Researcher: The target is an AMP-binding domain-containing protein from Hyphomicrobium: MRKSIGTSAALDIIGDFQDVLRDRLYEFEKCKDASPAAQFKVLHDLSTTAETLGLLELALASERLVYQLRYDPDAPYDSDLSAAVVDAGGRAIHAIEDYLRHASH

The starting binder is a nanobody, numbered sequentially along its chain: QVQLQESGGGLVQPGGSLRLSCAASGDSFSLNVMGWYRQAPGHQRELVAVKSLSGSTEYTESVKGRFTISRDNARKMVYLQMNSLKPEDTAVYYCNAKLLAPVGGRYRLVDYWGQGTQVTVSS

Modeller: All structures and binding outcomes here are computed predictions, not measurements.

Researcher: Consider S52->K, Y107->T and R108->I in the starting binder, our template until something beats it. In CDR3, Y107 lies against target D87, G90, R91 and H94, with a backbone hydrogen bond to D87, and R108 grazes target V86. S52 in CDR2 brushes target D23. Do these replacements raise, lower or preserve predicted binding?

Modeller: They lower it sharply, and no reliable binding position emerges. Threonine is much smaller than tyrosine, so lost packing is a likely cause, though the replacements cannot be judged separately.

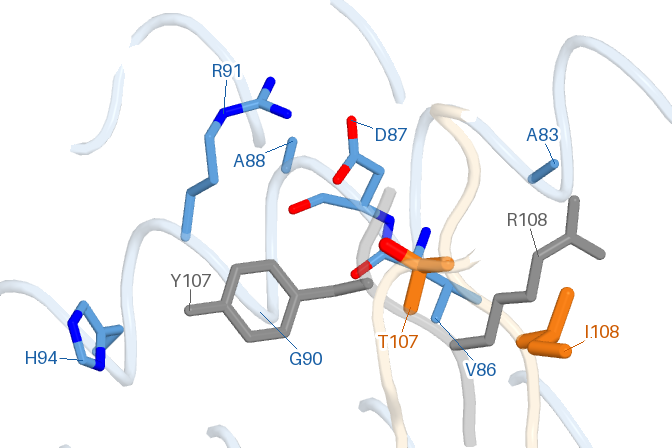
Y107->T and R108->I overlaid on the template's pose near target V86, D87 and H94, with old side chains gray, new ones orange and target residues blue. In every panel, a dashed line is a polar contact in that particular model; the text follows the consensus of the predictions, so the two can differ.

Researcher: Binder F29 in CDR1 has a backbone hydrogen bond to target R22, while R106 in CDR3 touches target A83 and forms a salt bridge with D87. Do F29->H, S52->A, R106->K and Y107->R bring about stronger predicted binding than the template's?

Modeller: No, it weakens greatly, leaving the new contacts uncertain. Lysine preserves the charge at 106, so I would sooner suspect the loss of the aromatic ring at 107.

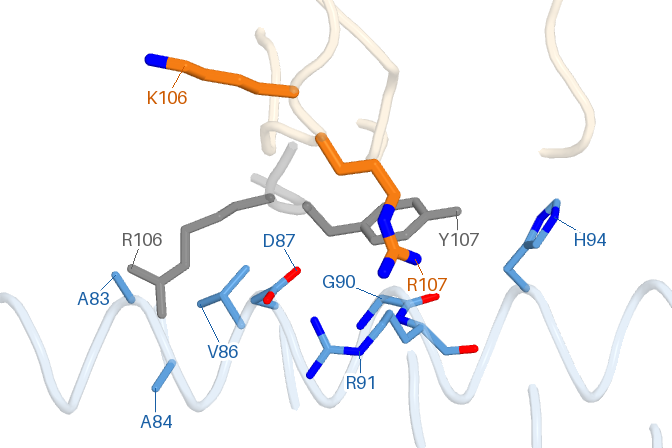
Y107->R and R106->K overlaid on the template's pose near target A83, D87 and R91.

Researcher: So if I introduce S52->F, T57->S and R106->D, does predicted binding go down? T57 in CDR2 has no steady contact, unlike R106 with its salt bridge.

Modeller: Yes, it drops, and the binder cannot be placed reliably. Aspartate would put a negative charge beside target D87, plausibly turning attraction into repulsion. The added bulk at 52 may also matter.

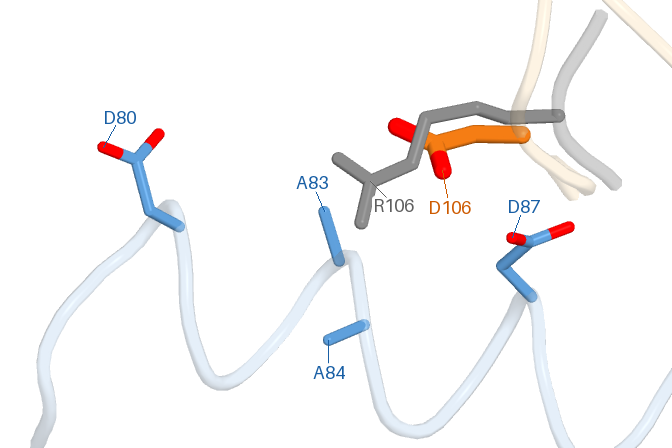
R106->D overlaid on the template's pose near target A83 and D87.

Researcher: Binder S54 in CDR2 hydrogen-bonds to target D23, and G105 in CDR3 has no lasting partner. Is modelled binding impaired by S54->G, G105->R, R106->K and Y107->F?

Modeller: Yes, badly impaired, with no dependable structure to inspect. The variant removes hydroxyls at 54 and 107, and exchanging glycines may alter the flexibility of both loops. Any of these could contribute.

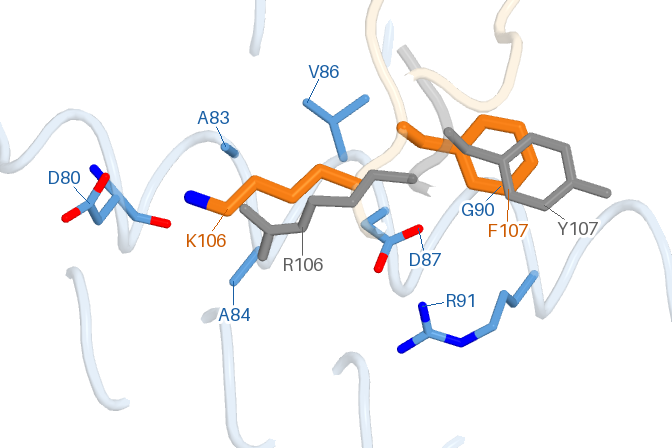
Y107->F and R106->K overlaid on the template's pose near target D87, G90 and R91.

Researcher: Binder V33 in CDR1 rests against target Y26. I'd welcome your opinion on whether V33->H alone pushes predicted affinity up or down.

Modeller: Down, and the binding position becomes uncertain. Histidine is larger and more polar than valine, and this template may not hold it where it can find a hydrogen-bond partner.

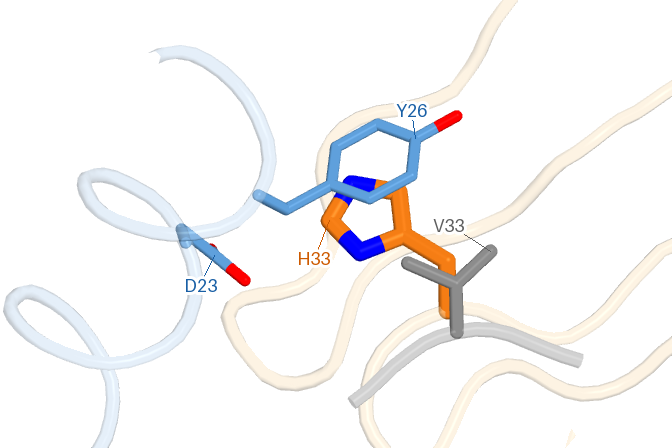
V33->H beside target D23 and Y26.

Researcher: Consider S30->Y, L31->F and R108->Y. The two CDR1 residues only skim target R22, as R108 does target V86. Is predicted binding raised, lowered or preserved?

Modeller: Lowered, without a trustworthy view of the new contacts. Three aromatic rings offer more surface for packing, but perhaps these marginal positions cannot present them to the target.

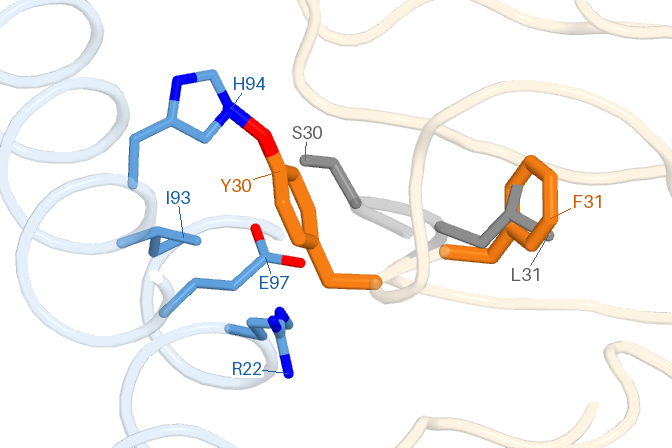
S30->Y and L31->F near target R22, I93, H94 and E97.

Researcher: Does Y107->F alone give stronger predicted binding than the template? It keeps a ring where tyrosine meets target D87, G90, R91 and H94.

Modeller: No, it weakens greatly, and no convincing complex forms. Only the hydroxyl is removed, which suggests that it matters in this template. The contacts don't explain why, since the hydrogen bond to target D87 involves the backbone.

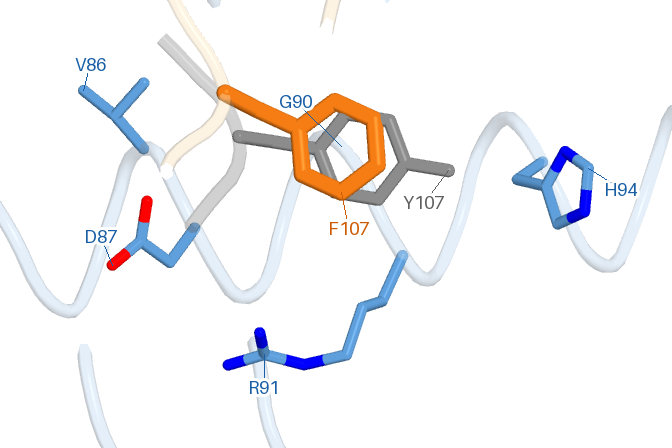
Y107->F beside target D87, G90, R91 and H94.

Researcher: And if I introduce only R108->Y, where the arginine just reaches target V86, does predicted binding go down?

Modeller: Yes, it drops steeply, with no settled placement. So faint a contact hardly accounts for that. Arginine may support the shape of CDR3, or its charge may suit the acidic surface nearby.

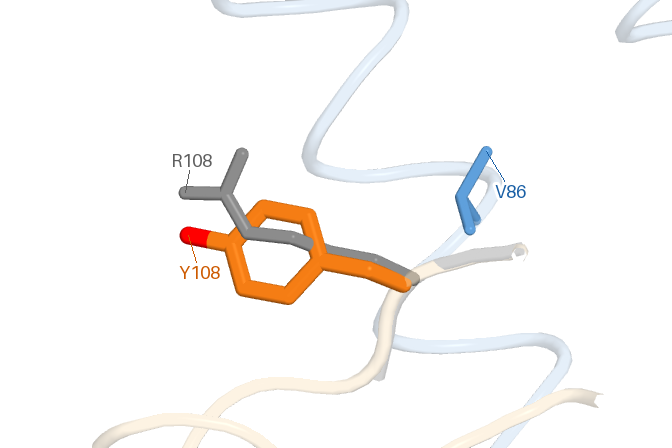
R108->Y beside target V86.

Researcher: Binder E58 in CDR2 forms a salt bridge with target K30, and L109 in CDR3 leans on target Y26 and E29. Is predicted binding impaired by E58->W, R106->V and L109->N?

Modeller: Yes, severely, and the interface is left undefined. Two salt bridges become impossible and a hydrophobic contact residue turns polar, so several losses probably add up.

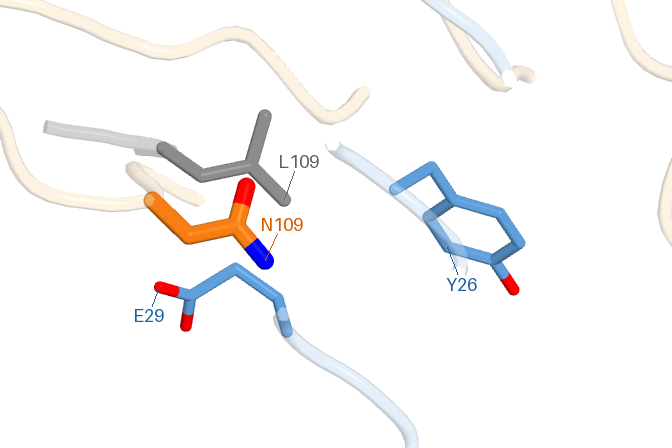
L109->N overlaid on the template's pose near target Y26 and E29.

Researcher: Binder L53 in CDR2 sits against target D19 and R22. In your view, do V33->L, L53->F and R108->F push expected affinity up or down?

Modeller: Far down, with no clear binding position. Larger hydrophobic side chains at 33 and 53 may crowd the target helix carrying R22 and Y26. Losing binder R108 could also be responsible.

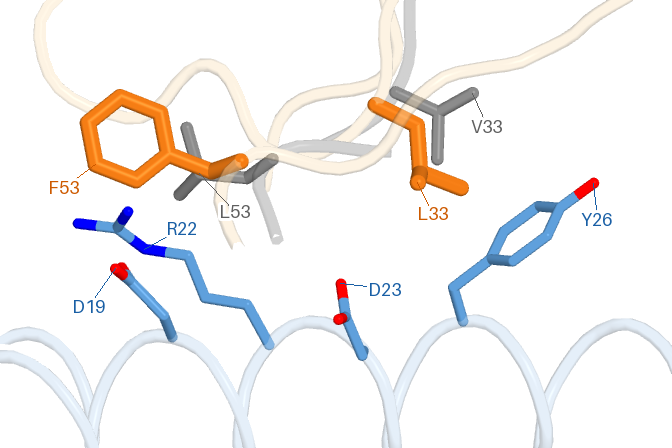
L53->F and V33->L near target D19, R22, D23 and Y26.

Researcher: Consider S54->Y, E58->Y and R106->T, at positions that pair with target D23, K30 and D87 respectively. Do they raise, lower or preserve modelled binding?

Modeller: They lower it, and the new contacts cannot be trusted. All three new side chains can form hydrogen bonds, but none is charged, so they are probably poor substitutes where there were salt bridges.

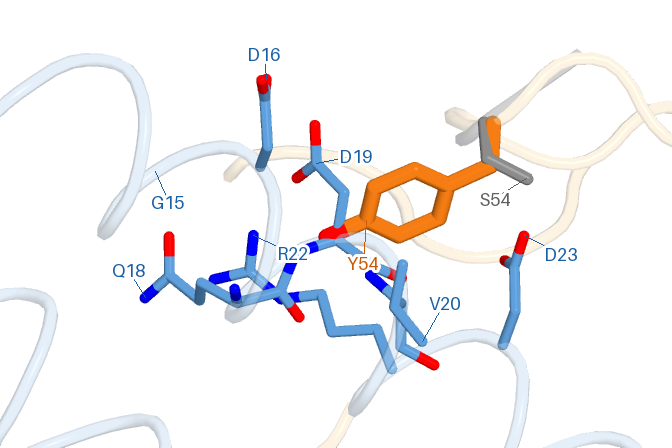
S54->Y overlaid on the template's pose near target D19, V20 and D23.

Researcher: Binder N32 in CDR1 contacts target R22, and K98 in CDR3 contacts target Y26. Do F29->S, N32->Y, K98->L and Y107->L bring about stronger predicted binding?

Modeller: No, it weakens a great deal, and the binder has no assured position. Contacts around target R22, Y26 and G90 may all be disturbed, so no single replacement takes the blame.

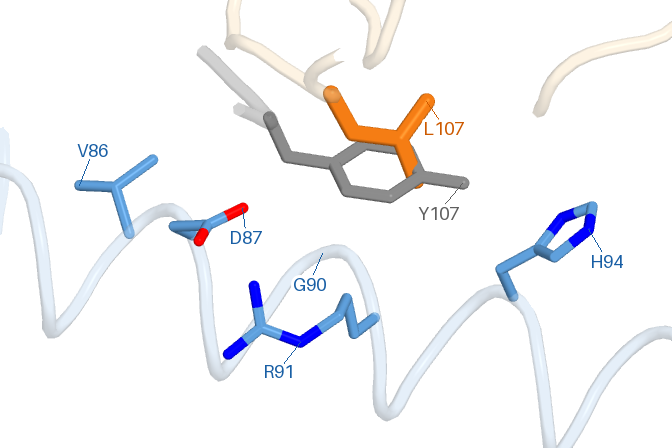
Y107->L overlaid on the template's pose near target D87, G90, R91 and H94.

Researcher: So if I introduce Y107->R by itself, exchanging the ring that covers target G90 and R91, does predicted binding go down?

Modeller: Yes, it drops heavily, with no credible complex. Arginine could in principle pair with target D87, but it would also bring positive charge near target R91 and probably lose the ring's broad packing.

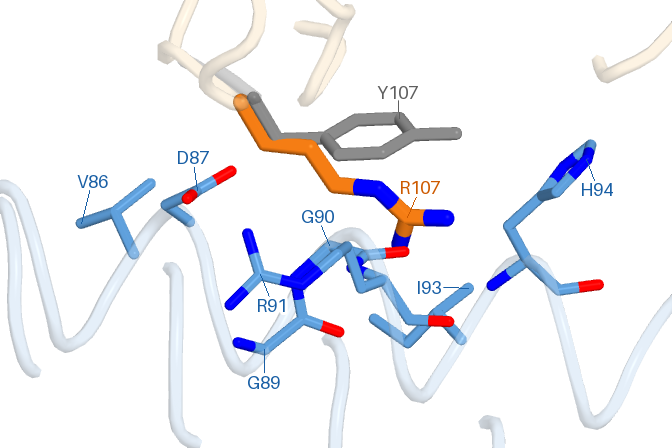
Y107->R overlaid on the template's pose near target D87, G90 and R91.

Researcher: Is computed binding impaired by V33->L, L53->Y, S54->I and L109->S? All four existing residues contact the target's helical stretch from D19 to E29.

Modeller: Yes, strongly impaired, and the arrangement is unclear. Isoleucine lacks serine's hydroxyl for bonding to target D23, while serine at 109 offers little surface to target Y26. Crowding at 33 and 53 is another possibility.

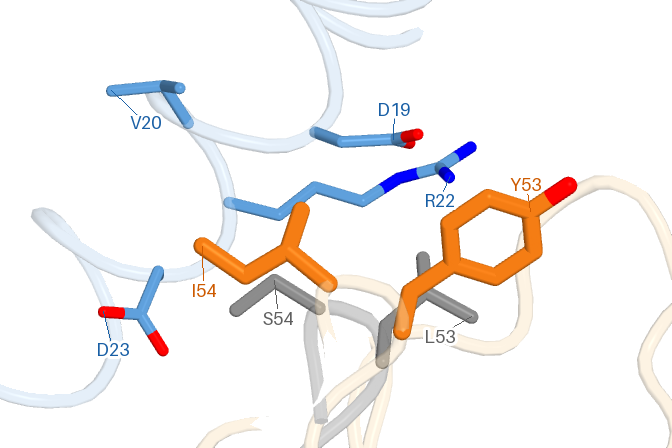
L53->Y and S54->I near target D19, V20, R22 and D23.

Researcher: I'd welcome your opinion on F29->L, E58->F, R106->S and R108->S, where the present residues meet target R22, K30, D87 and, faintly, V86. Does predicted affinity move up or down?

Modeller: Down by a wide margin, without a reliable placement. Giving up both salt bridges along with binder R108 plausibly spoils the charge match between the surfaces.

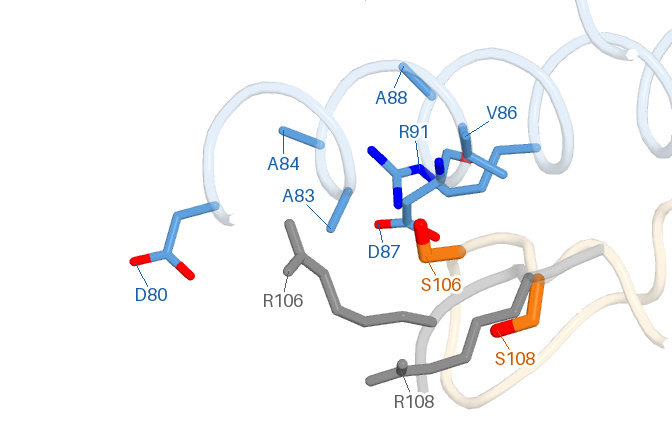
R106->S and R108->S overlaid on the template's pose near target A83, V86 and D87.

Researcher: Consider L31->R, Y107->F and L109->F. Binder L31 grazes target R22, Y107 covers the target patch around G90, and L109 touches target Y26 and E29. Do they raise, lower or preserve predicted binding?

Modeller: They raise it, and this variant becomes the template. F109 keeps leucine's partners and adds target L25 and V86. F107 retains the backbone hydrogen bond to target D87 and lies against G90, R91 and H94. R31 forms a salt bridge with target E97, although it presses against the like-charged target R22.

Elsewhere, binder V50 reaches target Y26, binder L53 and S54 gain backbone hydrogen bonds to target D23, and binder N32 leaves target R22. Since Y107->F alone is strongly unfavorable, the gain presumably depends on R31, F109 or both. The larger ring at 109 may help by spanning two helical stretches of the target.

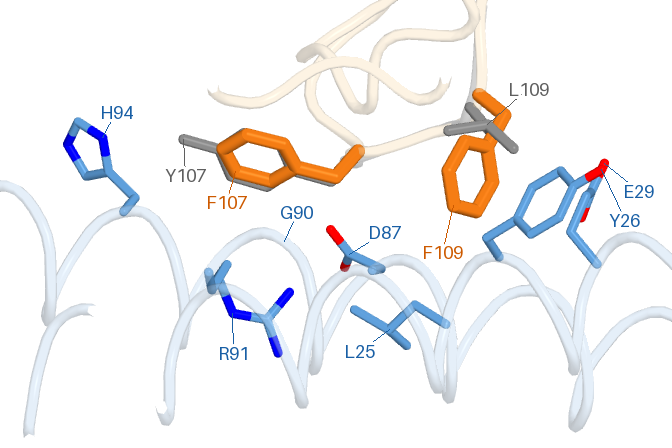
Y107->F and L109->F near target L25, Y26, E29, D87 and H94.

Researcher: In this new template, binder V33 still rests on target Y26. Does V33->H bring about stronger predicted binding here?

Modeller: Yes, stronger binding is predicted, and H33 joins the template. It keeps the contact with target Y26, adds one with R22 and hydrogen-bonds to D23, making use of both its flat ring and its polarity. The same replacement hurts the starting binder, so the three intervening changes probably position the interface to accommodate it.

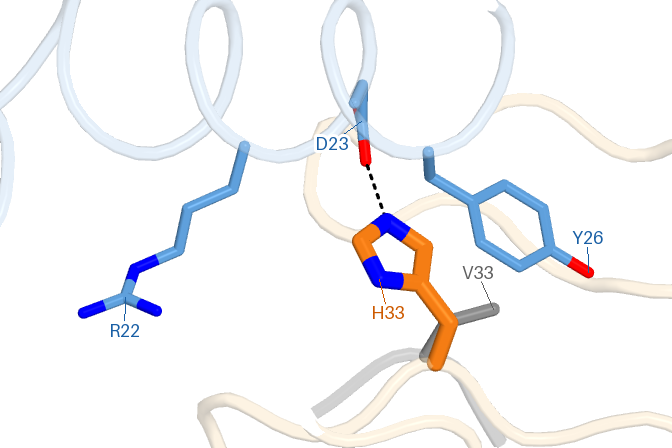
V33->H beside target R22, D23 and Y26.

Researcher: So if I introduce R31->T, S54->Q, L100->I and P102->Y, does predicted binding go down? Binder R31 now touches only target R22, and S54 hydrogen-bonds to target D23. In CDR3, L100 meets target G90 and P102 has no stable contact.

Modeller: No, it goes up, and all four enter the template. T31 touches target R22 without the opposing pair of positive charges. Q54 keeps both hydrogen bonds to target D23 and, being longer, reaches V20. I100 contacts target L25 instead of G90, while Y102 finds no steady partner.

Binder L53 also gains packing against target D23, but binder S52 loses a hydrogen bond it had acquired there, and R106 loses its salt bridge to target D87. Reduced repulsion and extra packing may outweigh those losses, though no replacement is isolated.

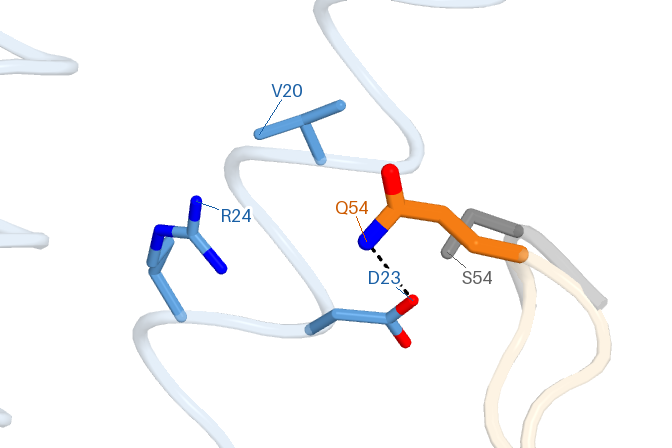
S54->Q beside target V20, D23 and R24.

Researcher: Is predicted binding impaired by L53->H, F107->M and R108->D? Binder L53 lies against target D19, R22 and D23, F107 covers target D87, G90, R91 and H94, and R108 brushes target V86.

Modeller: Yes, greatly impaired, with no dependable binding position, so the template stays. Flexible methionine may pack less well than a ring, aspartate may be repelled by target D87, and histidine may fit poorly in leucine's place.

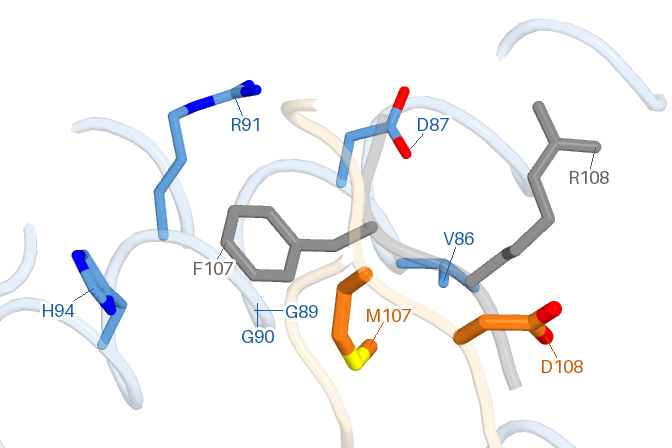
F107->M and R108->D near target V86, D87, G90 and H94.

Researcher: Which design is best overall?

Modeller: The one carrying L31->T, V33->H, S54->Q, L100->I, P102->Y, Y107->F and L109->F. It is predicted to bind far better than the starting binder, and its interface is modelled with confidence.

Its sequence is: QVQLQESGGGLVQPGGSLRLSCAASGDSFSTNHMGWYRQAPGHQRELVAVKSLQGSTEYTESVKGRFTISRDNARKMVYLQMNSLKPEDTAVYYCNAKLIAYVGGRFRFVDYWGQGTQVTVSS

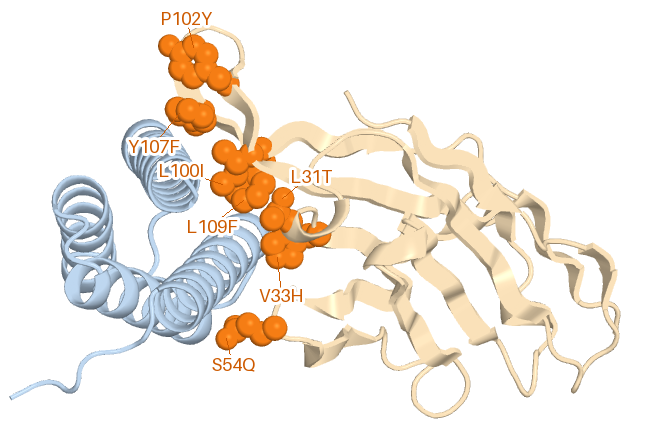
The whole final complex, with the target pale blue, the binder pale orange and side chains that differ from the start as orange spheres.

Researcher: What does this target want from a binder?

Modeller: The predictions favor two aromatic rings in CDR3: F107 over target G90, R91 and H94, and F109 across target L25, Y26, E29 and V86. Binder V50 and K98 add packing on target Y26, and hydrophobic I100 meets target L25.

Around target D23, they favor hydrogen-bonding side chains, H33 and Q54, with leucine at binder position 53 supplying packing and a backbone hydrogen bond. The best design also has neutral T31 beside target R22, and keeps acidic E58 paired with target K30 despite the nearby target E27.

They argue against replacing binder R108 with tyrosine, slight as its contact is. Every variant with a nonaromatic residue at 107, a small polar one at 109, or a change at 53, 58 or 106 also fares worse, although nearly all carry other replacements too. Finally, the predicted preferences depend on context: H33 and F107 each harm the starting binder alone, yet both belong to the best design.